The target is a cupin domain from Peptoniphilaceae.

Target sequence: MKYSVKDTSAKAHNIYESDNQVVTHLNLKAGESIPSHNSDMSVVVVIYEGEIIFTEENKDYTIKAGDIITLKPNLSHSLKALEDSKLMVIKSDLK

Starting nanobody, numbered sequentially along the chain: QVQLVESGGGLVQPGRSLRLSCAASGYIIILDRAAWYRQAPGKQRELVASIGPLGKTKYADSVKGRFTISRDNGKNTVYLQMNSLKPEDTAVYYCNVSGKTYWGQGTQVTVSS

A model of the two together, with the target as the first chain:
């Protein structure tokens, strides 16, 4: 089944949901941040436009199109957009 | 800065309903688990309800069947629908996101004749 990003004014919206997985699209403007937080699910971040600083507890990663970040559950992380950026956040319950 | 603002509390008679809202700013509510806690005078803060990223819910036994947690992703808001209210539900209700990291200021719910 194909799912597509819908053009919305929302900073975030879910484009796919199942019993064990959710895919959220993030639309961040330059200078916007997502503050430090953690998730009880496994996370994959896929950036496809722009450039962000991704911070995992004590290390920064600058990522752009072609890069991904993976996070085990319960690791604290934050994001800061260096320019207008679009990302997919895949959360999975991997028991 | 993360801000969670609760509203919808008040004084109501037993058996009535209230709907609490928690509007978030500086945080994206759908990215993680959101929850409602409550604290009655002289008691510890207790979990009332939570909703995870997959939409799965959990409820305290004392509210199961009467309370419903939900969220509106477009409004970045979490709700608690409280039906069949009892005097025992009297407490300050707190919105929480990201485990126990971010909290609102609380909204008072008083159920009394």
């Amino acid at each position: 089944m194909k799912y597509s990003v819908k053009d919305t004014s929302a900073k975030a919206h879910n484009i796919y949901e199942s019993d064990n997985q959710v895919v959220t699209h993030l639309n961040l403007k330059a200078g916007e941040s997502i503050p430090s937080h953690n998730s009880d699910m496994s996370v994959v971040v896929v950036i496809y436009e722009g450039e962000i600083i991704f911070t995992e507890e004590n290390k920064d990663y600058t990522i752009k199109a072609g890069d991904i970040i993976t996070l085990k559950p319960n690791l604290s992380h934050s994001l800061k957009a260096l320019e207008d950026s679009k990302l997919m956040v895949i959360k999975s319950d991997l028991k | 800065q993360v801000q969670l603002v609760e509203s919808g509390g008040g004084l109501v008679q037993p058996g009535r309903s209230l709907r609490l809202s928690c509007a978030a700013s500086g945080y994206i509510i759908i990215l993680d688990r959101a929850a409602w806690y409550r604290q009655a005078p002289g008691k510890q803060r207790e979990l009332v309800a939570s909703i995870g990223p997959l939409g799965k819910t959990k409820y305290a036994d004392s509210v199961k069947g009467r309370f419903t947690i939900s969220r509106d992703n477009g409004k970045n808001t979490v709700y608690l629908q409280m039906n069949s209210l009892k005097p025992e539900d009297t407490a300050v209700y707190y919105c929480n996101v990201s485990g126990k990291t971010y909290w609102g200021q609380g909204t008072q719910v008083t159920v009394s004749s």

Every structure and every verdict on binding here comes from computation rather than experiment.

## Candidate 1: Y27->F and I28->R

Do Y27->F and I28->R make the binder–target association less stable? Yes, it is predicted to become less stable.

In the starting binder's CDR1 loop, Y27 rests against target H37, and I28 against target K11, A12 and I34. The changed binder has no reliable modelled placement. Arginine may be unwelcome beside the target's positive K11, but either change could be responsible.

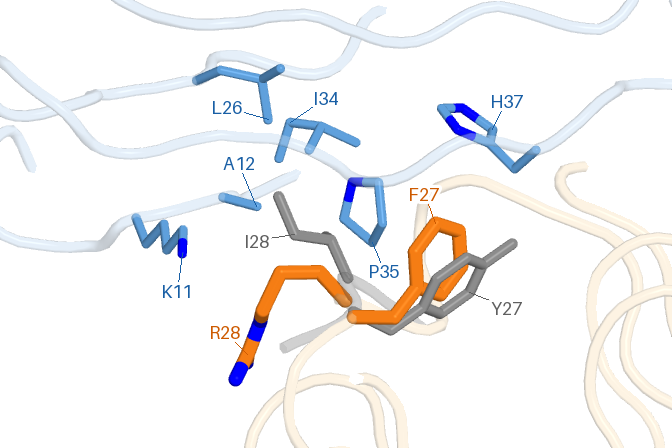
Y27->F and I28->R near target K11, A12, I34 and H37, with old side chains in gray, new ones in orange and target residues in blue. Only one of the repeated predictions is pictured each time, with dashes for its possible hydrogen bonds; the discussion ignores those that don't recur across predictions.

## Candidate 2: Y102->M

Is the Y102->M variant a stronger or weaker binder than the running best? Weaker, the prediction says.

Binder Y102, in CDR3, hydrogen-bonds to the backbone of target S36. Methionine has neither tyrosine's ring nor its hydroxyl, which may be why the binder no longer settles into a clear position.

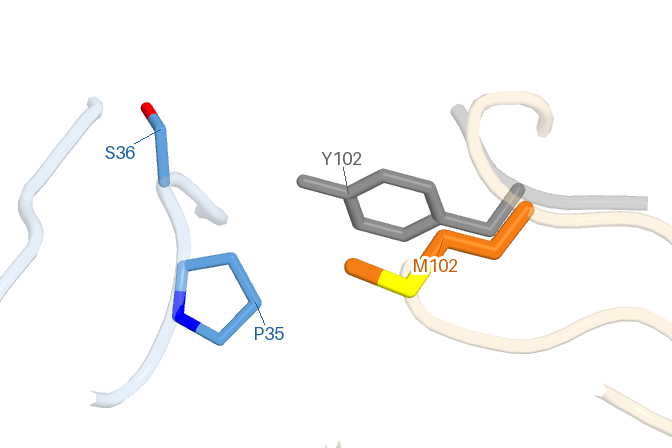
Y102->M beside target P35 and S36.

## Candidate 3: I28->Q

Up, down or flat: how does I28->Q affect binding? Predicted binding is flat, so the change is not kept.

Glutamine holds on to target A12 but gives up K11 and I34, while binder I30 picks up target N14. That gain may offset the loss.

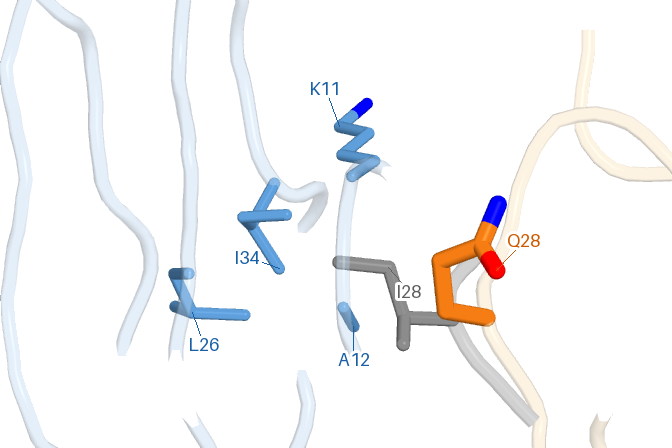
I28->Q among target K11, A12, L26 and I34.

## Candidate 4: Y27->F and L54->F

Which way does affinity move with Y27->F and L54->F? It is predicted to move downward.

Binder Y27 originally meets target H37, while L54, in CDR2, nestles against target D19, N20, Q21, V22 and M41. The pair removes a hydroxyl at one site and adds bulk at the other. No dependable structure emerges to show which matters.

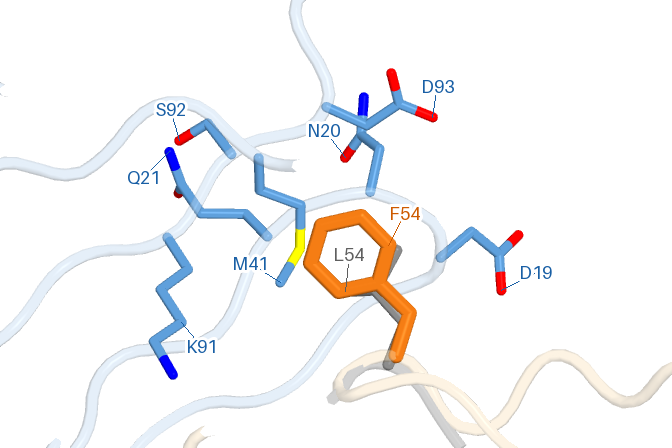
L54->F beside target D19, N20, Q21 and M41.

## Candidate 5: I30->V and Y102->I

Are I30->V and Y102->I a gain-of-affinity pair? No, they sharply reduce predicted affinity.

Valine shortens a side chain that lies against target A12, H13 and T24, and isoleucine replaces the tyrosine bonded to target S36. The new arrangement is uncertain. Together with Y102->M, this suggests that the tyrosine matters, though valine may contribute to the drop.

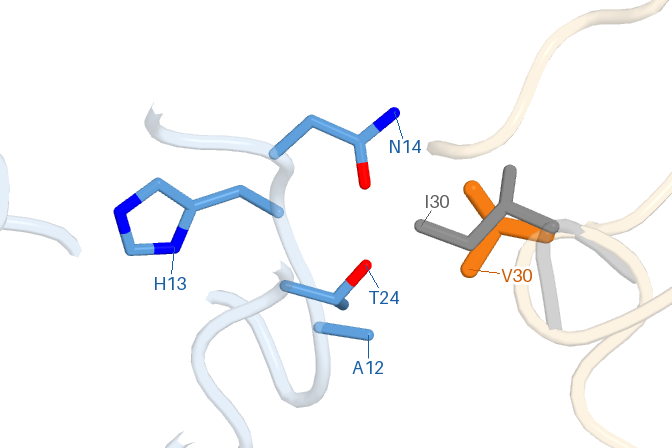
I30->V next to target A12, H13, N14 and T24.

## Candidate 6: D32->N and S98->T

Do D32->N and S98->T make the association less stable? Yes, the modelled association loses stability.

Binder D32 sits near target D40, another negative charge, so neutralizing it looks attractive. However, threonine adds a branch at binder S98, which hydrogen-bonds to the backbone of target N38. Crowding there might outweigh any relief, but there is no trustworthy geometry to check.

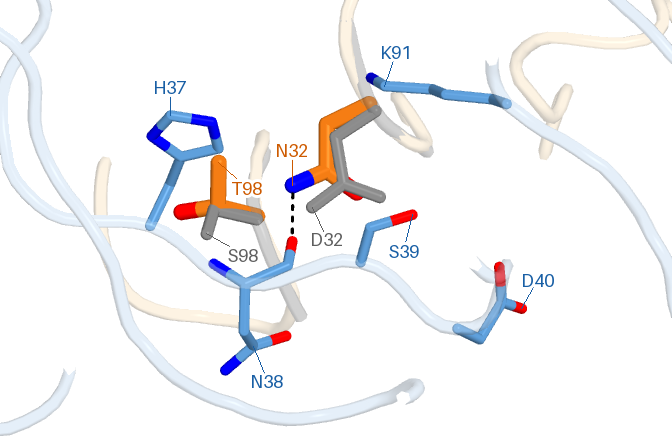
D32->N and S98->T near target H37, N38 and D40.

## Candidate 7: I30->F and L31->F

Is the variant with I30->F and L31->F stronger or weaker than the running best? Neither: it is predicted to be about on par, and is set aside.

Binder F31 retains leucine's contacts with target T24 and I34 and its backbone hydrogen bond to target K91, and also reaches L26, H37 and V89. Binder F30 keeps target A12 but trades H13 and T24 for N14. Elsewhere, binder D32 gains contact with target S39 and a salt bridge to K91, while binder I28 loses target K11. Wider contact need not mean better predicted binding.

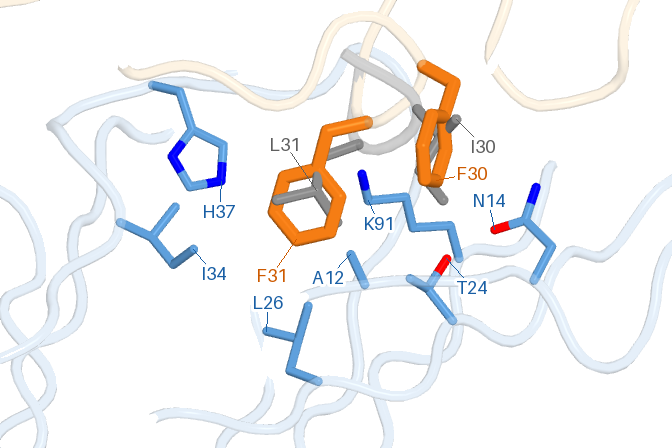
I30->F and L31->F among target A12, N14, T24, L26, I34 and H37.

## Candidate 8: R33->N

Does R33->N send binding up, down or leave it flat? Flat, by prediction, so arginine stays.

Binder R33 forms a salt bridge with target D40, which asparagine only grazes. The bridge apparently adds little, as is common when water competes for charged groups.

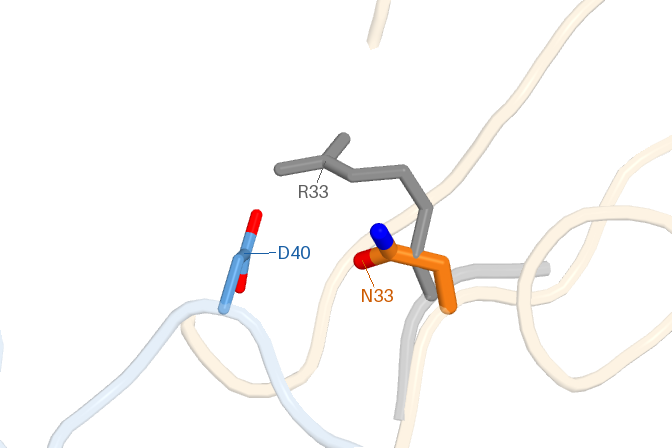
R33->N opposite target D40.

## Candidate 9: R33->F and S98->R

In which direction do R33->F and S98->R take affinity? Computed affinity goes downward.

Phenylalanine cannot form the salt bridge to target D40, and arginine puts a long, charged chain where serine meets the backbone of target N38. The binder's placement becomes unclear. Since the bridge seems dispensable, suspicion leans toward S98->R, without proof.

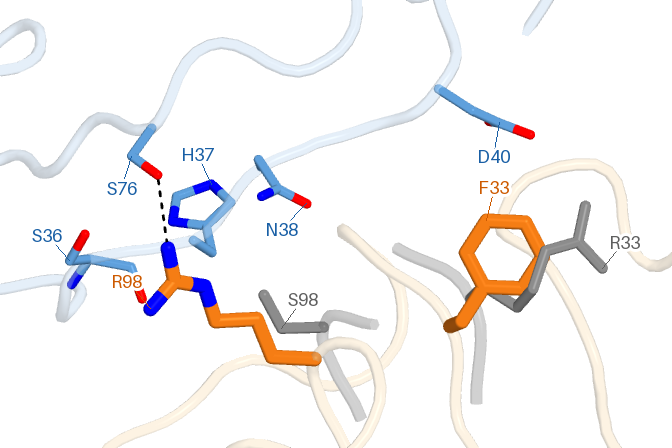
R33->F and S98->R near target S36, H37, N38 and D40.

## Candidate 10: L31->V

Is L31->V a gain-of-affinity substitution? No, it is expected to reduce affinity.

Binder L31 leans on target T24 and I34 while its backbone bonds to target K91. Valine yields no convincing complex. It is also hydrophobic, but shorter, and since phenylalanine is tolerated here, reach probably matters.

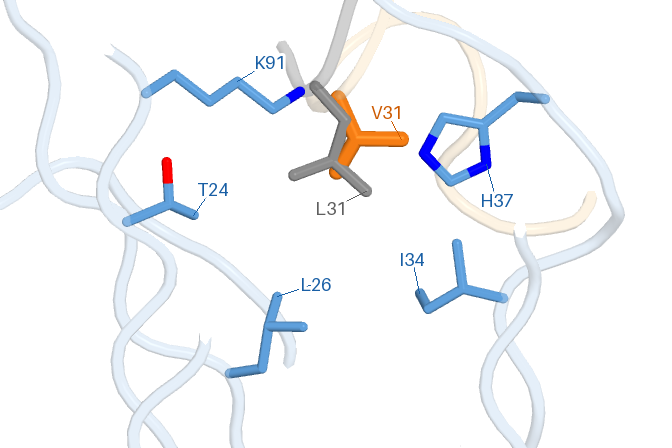
L31->V beside target T24, I34, H37 and K91.

## Candidate 11: S98->I

Does S98->I make the association less stable? Yes, predicted stability falls.

A bulky, nonpolar branch replaces the small serine that bonds to the backbone of target N38, and the binder cannot be placed with confidence. Threonine and arginine also appear here in candidates that fare worse, suggesting that this spot has little spare room.

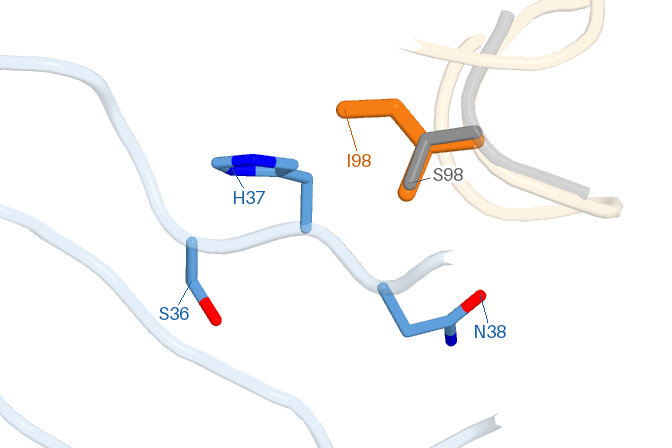
S98->I alongside target S36, H37 and N38.

## Candidate 12: R33->Y

Is the R33->Y variant a stronger or weaker binder than the running best? Neither, in the prediction, so the starting design remains the running best.

Tyrosine replaces the salt bridge to target D40 with a hydrogen bond and close packing, while binder Y27 loses target H37. Again, positive charge seems optional at binder position 33.

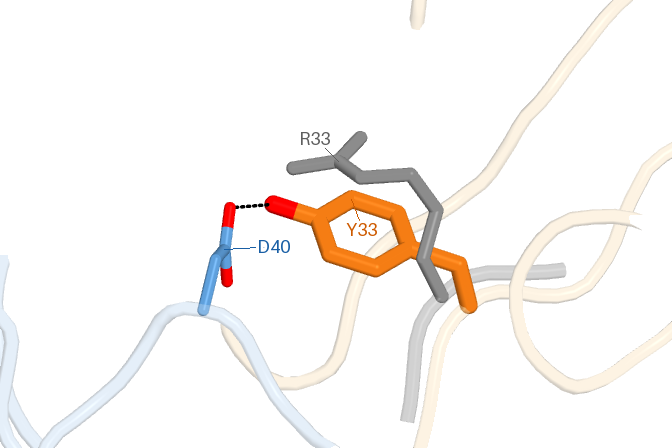
R33->Y facing target D40.

## Candidate 13: I30->Q and L31->E

Up, down or flat: what do I30->Q and L31->E do to binding? Modelled binding goes down.

The original hydrophobic pair covers target A12, H13, T24 and I34, and the polar replacements give no reliable fit. Burying polar groups, especially charged glutamate, means stripping away their water, a cost this patch probably cannot repay.

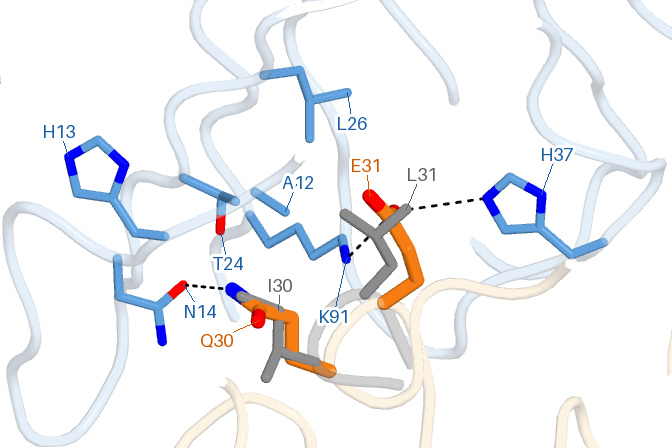
I30->Q and L31->E near target A12, H13, T24 and K91.

## Candidate 14: L31->A and P53->M

Which way does affinity move with L31->A and P53->M? Downward, according to the prediction.

Alanine removes most of the side chain that reaches target T24 and I34, and flexible methionine replaces a rigid proline against target M41 and K91. The new contacts are uncertain. The result echoes L31->V, though P53->M may share the blame.

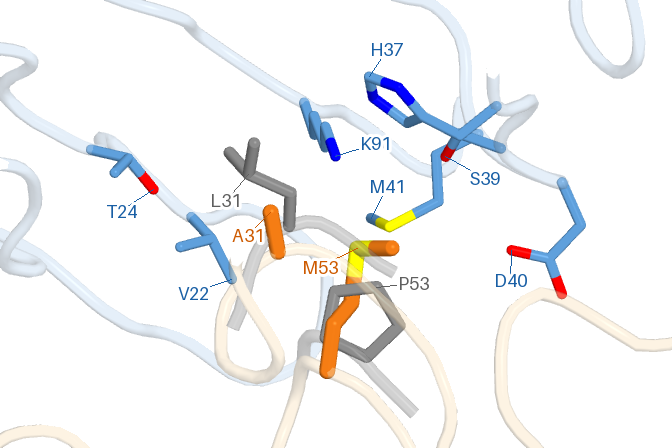
L31->A and P53->M among target T24, H37, M41 and K91.

## Candidate 15: D32->F

Is D32->F a gain-of-affinity substitution? No, it lowers computed affinity.

The negative charge near target D40 disappears, yet no well-defined complex results. A large nonpolar ring may simply suit this polar neighborhood poorly.

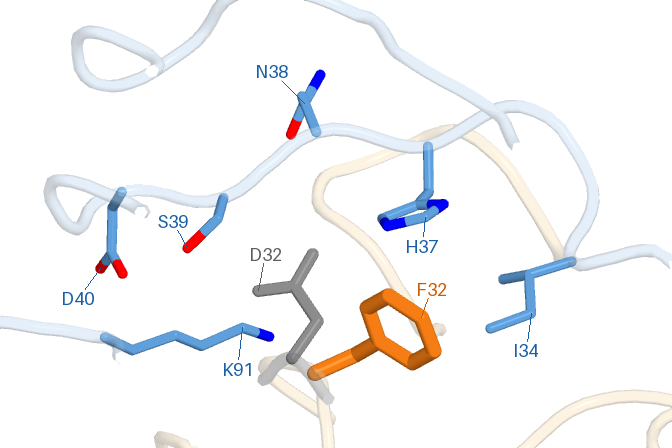
D32->F near target N38, S39, D40 and K91.

## Candidate 16: I28->M and D32->S

Do I28->M and D32->S make the association less stable? No, it is predicted to become more stable, and both changes enter the running best.

Binder M28 covers target K11, A12 and I34, as isoleucine does. Binder S32 sheds the charge near target D40 and only brushes N38 and K91. New contacts also appear elsewhere: binder I30 meets target N14, binder L31 meets target H37, and binder T101 hydrogen-bonds to target N38. Removing repulsion without adding bulk plausibly lets the loops settle, although neither change is tested alone.

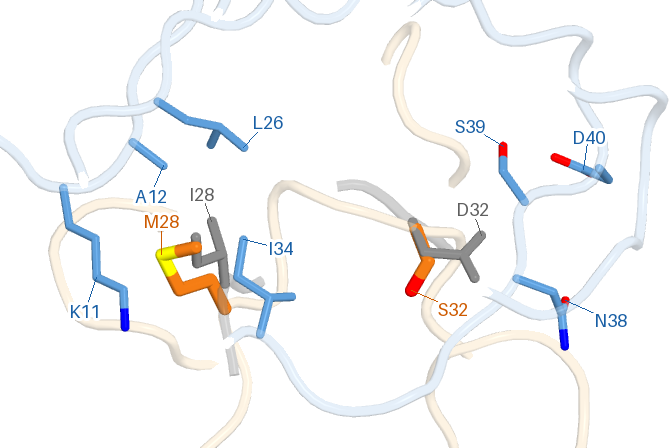
I28->M and D32->S with target K11, A12, I34, N38 and D40.

## Candidate 17: P53->E

Is the P53->E variant a stronger or weaker binder than the running best? It is predicted to be stronger, and E53 is carried forward.

Proline at this stage touches only target M41. Glutamate keeps that contact, hydrogen-bonds to target S39, and lies along target K91, forming a salt bridge with it. These gains appear to outweigh placing a negative charge near target D40.

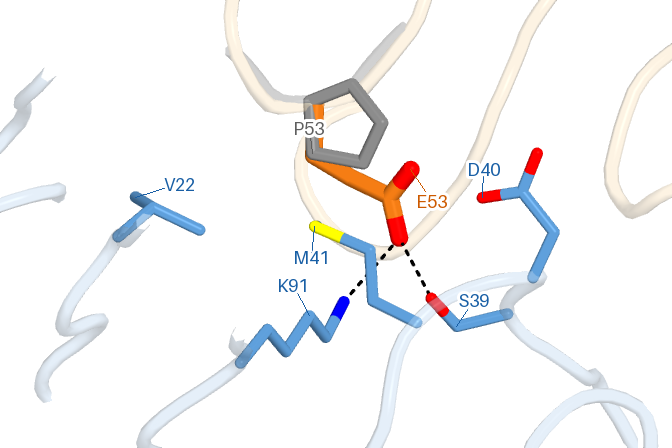
P53->E among target S39, D40, M41 and K91.

## Candidate 18: I30->L and L54->T

Up, down or flat: how do I30->L and L54->T affect binding? Predicted binding goes up, and both join the running best.

Binder T54 gives up target Q21 and V22, keeps N20 and M41, and now rests on target D19 with a hydrogen bond to its backbone. Binder L30 keeps target A12 but loses H13 and N14, and binder L31 loses target I34. A small polar residue may suit the target's D19–N20 loop well enough to outweigh the lost packing, but the two changes cannot be separated.

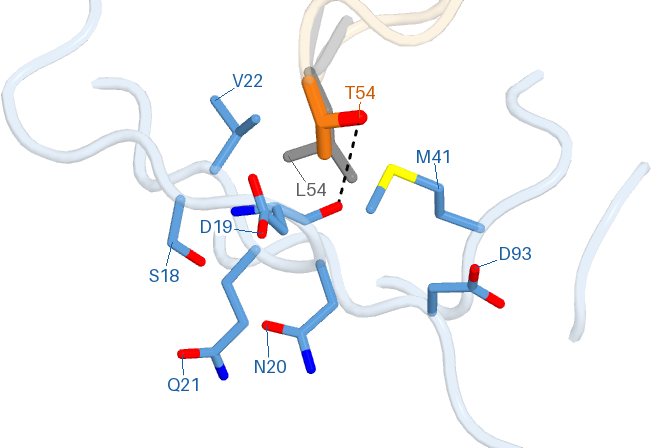
L54->T beside target D19, N20, Q21, V22 and M41.

## Candidate 19: L30->W and S32->Q

In which direction does affinity move with L30->W and S32->Q? Steeply downward, in the prediction.

Binder L30 touches target A12, whereas tryptophan finds no lasting partner. Binder Q32 presses on target H37, in place of serine's light touch on N38 and K91. Binder Y27 gains target P35, but binder M28 loses target I34 and binder L31 loses target H37. The two larger side chains may together push CDR1 out of its seat.

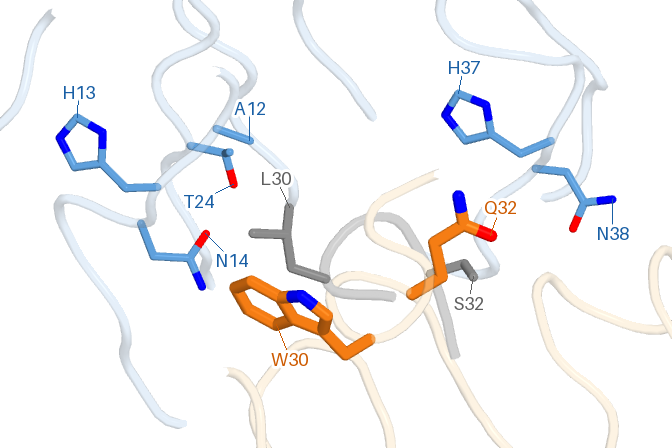
L30->W and S32->Q near target A12, H13, H37 and N38.

## What this target wants

The best design overall is candidate 18, which carries I28->M, I30->L, D32->S, P53->E and L54->T. It is predicted to bind far better than the start, with a confidently modelled interface.

Final sequence: QVQLVESGGGLVQPGRSLRLSCAASGYMILLSRAAWYRQAPGKQRELVASIGETGKTKYADSVKGRFTISRDNGKNTVYLQMNSLKPEDTAVYYCNVSGKTYWGQGTQVTVSS

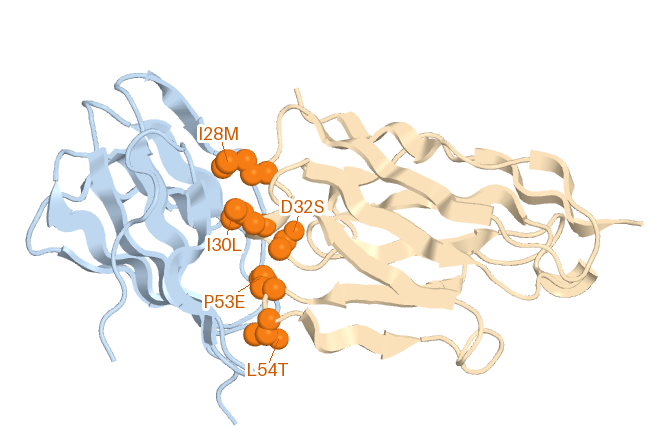
The whole final complex, with the target in pale blue, the binder in pale orange and side chains that differ from the start as orange spheres.

The predictions favor a hydrophobic CDR1, with binder M28 on target K11, A12 and I34, binder L30 on target A12, and binder Y27 and L31 on target H37. Binder position 31 also bonds through its backbone to target K91 and seems to need at least leucine's reach. Next door, small, neutral serine appears to suit position 32, while position 33 tolerates asparagine or tyrosine.

In CDR2, they favor polar partners: binder E53 for target S39 and K91, and probably binder T54 for the backbone of target D19. Binder K56, never varied, bonds to that same backbone and forms a salt bridge with target D93. Along the target's P35–N38 stretch, binder V2 supplies packing, and binder S98, T101 and Y102 supply hydrogen bonds, with the serine and tyrosine best left in place.

The predictions argue against shortening binder L31, enlarging S98 or putting a large ring at position 32. On the evidence of paired changes, they also disfavor making binder positions 30 and 31 both polar, or adding bulk at 30 and 32 together.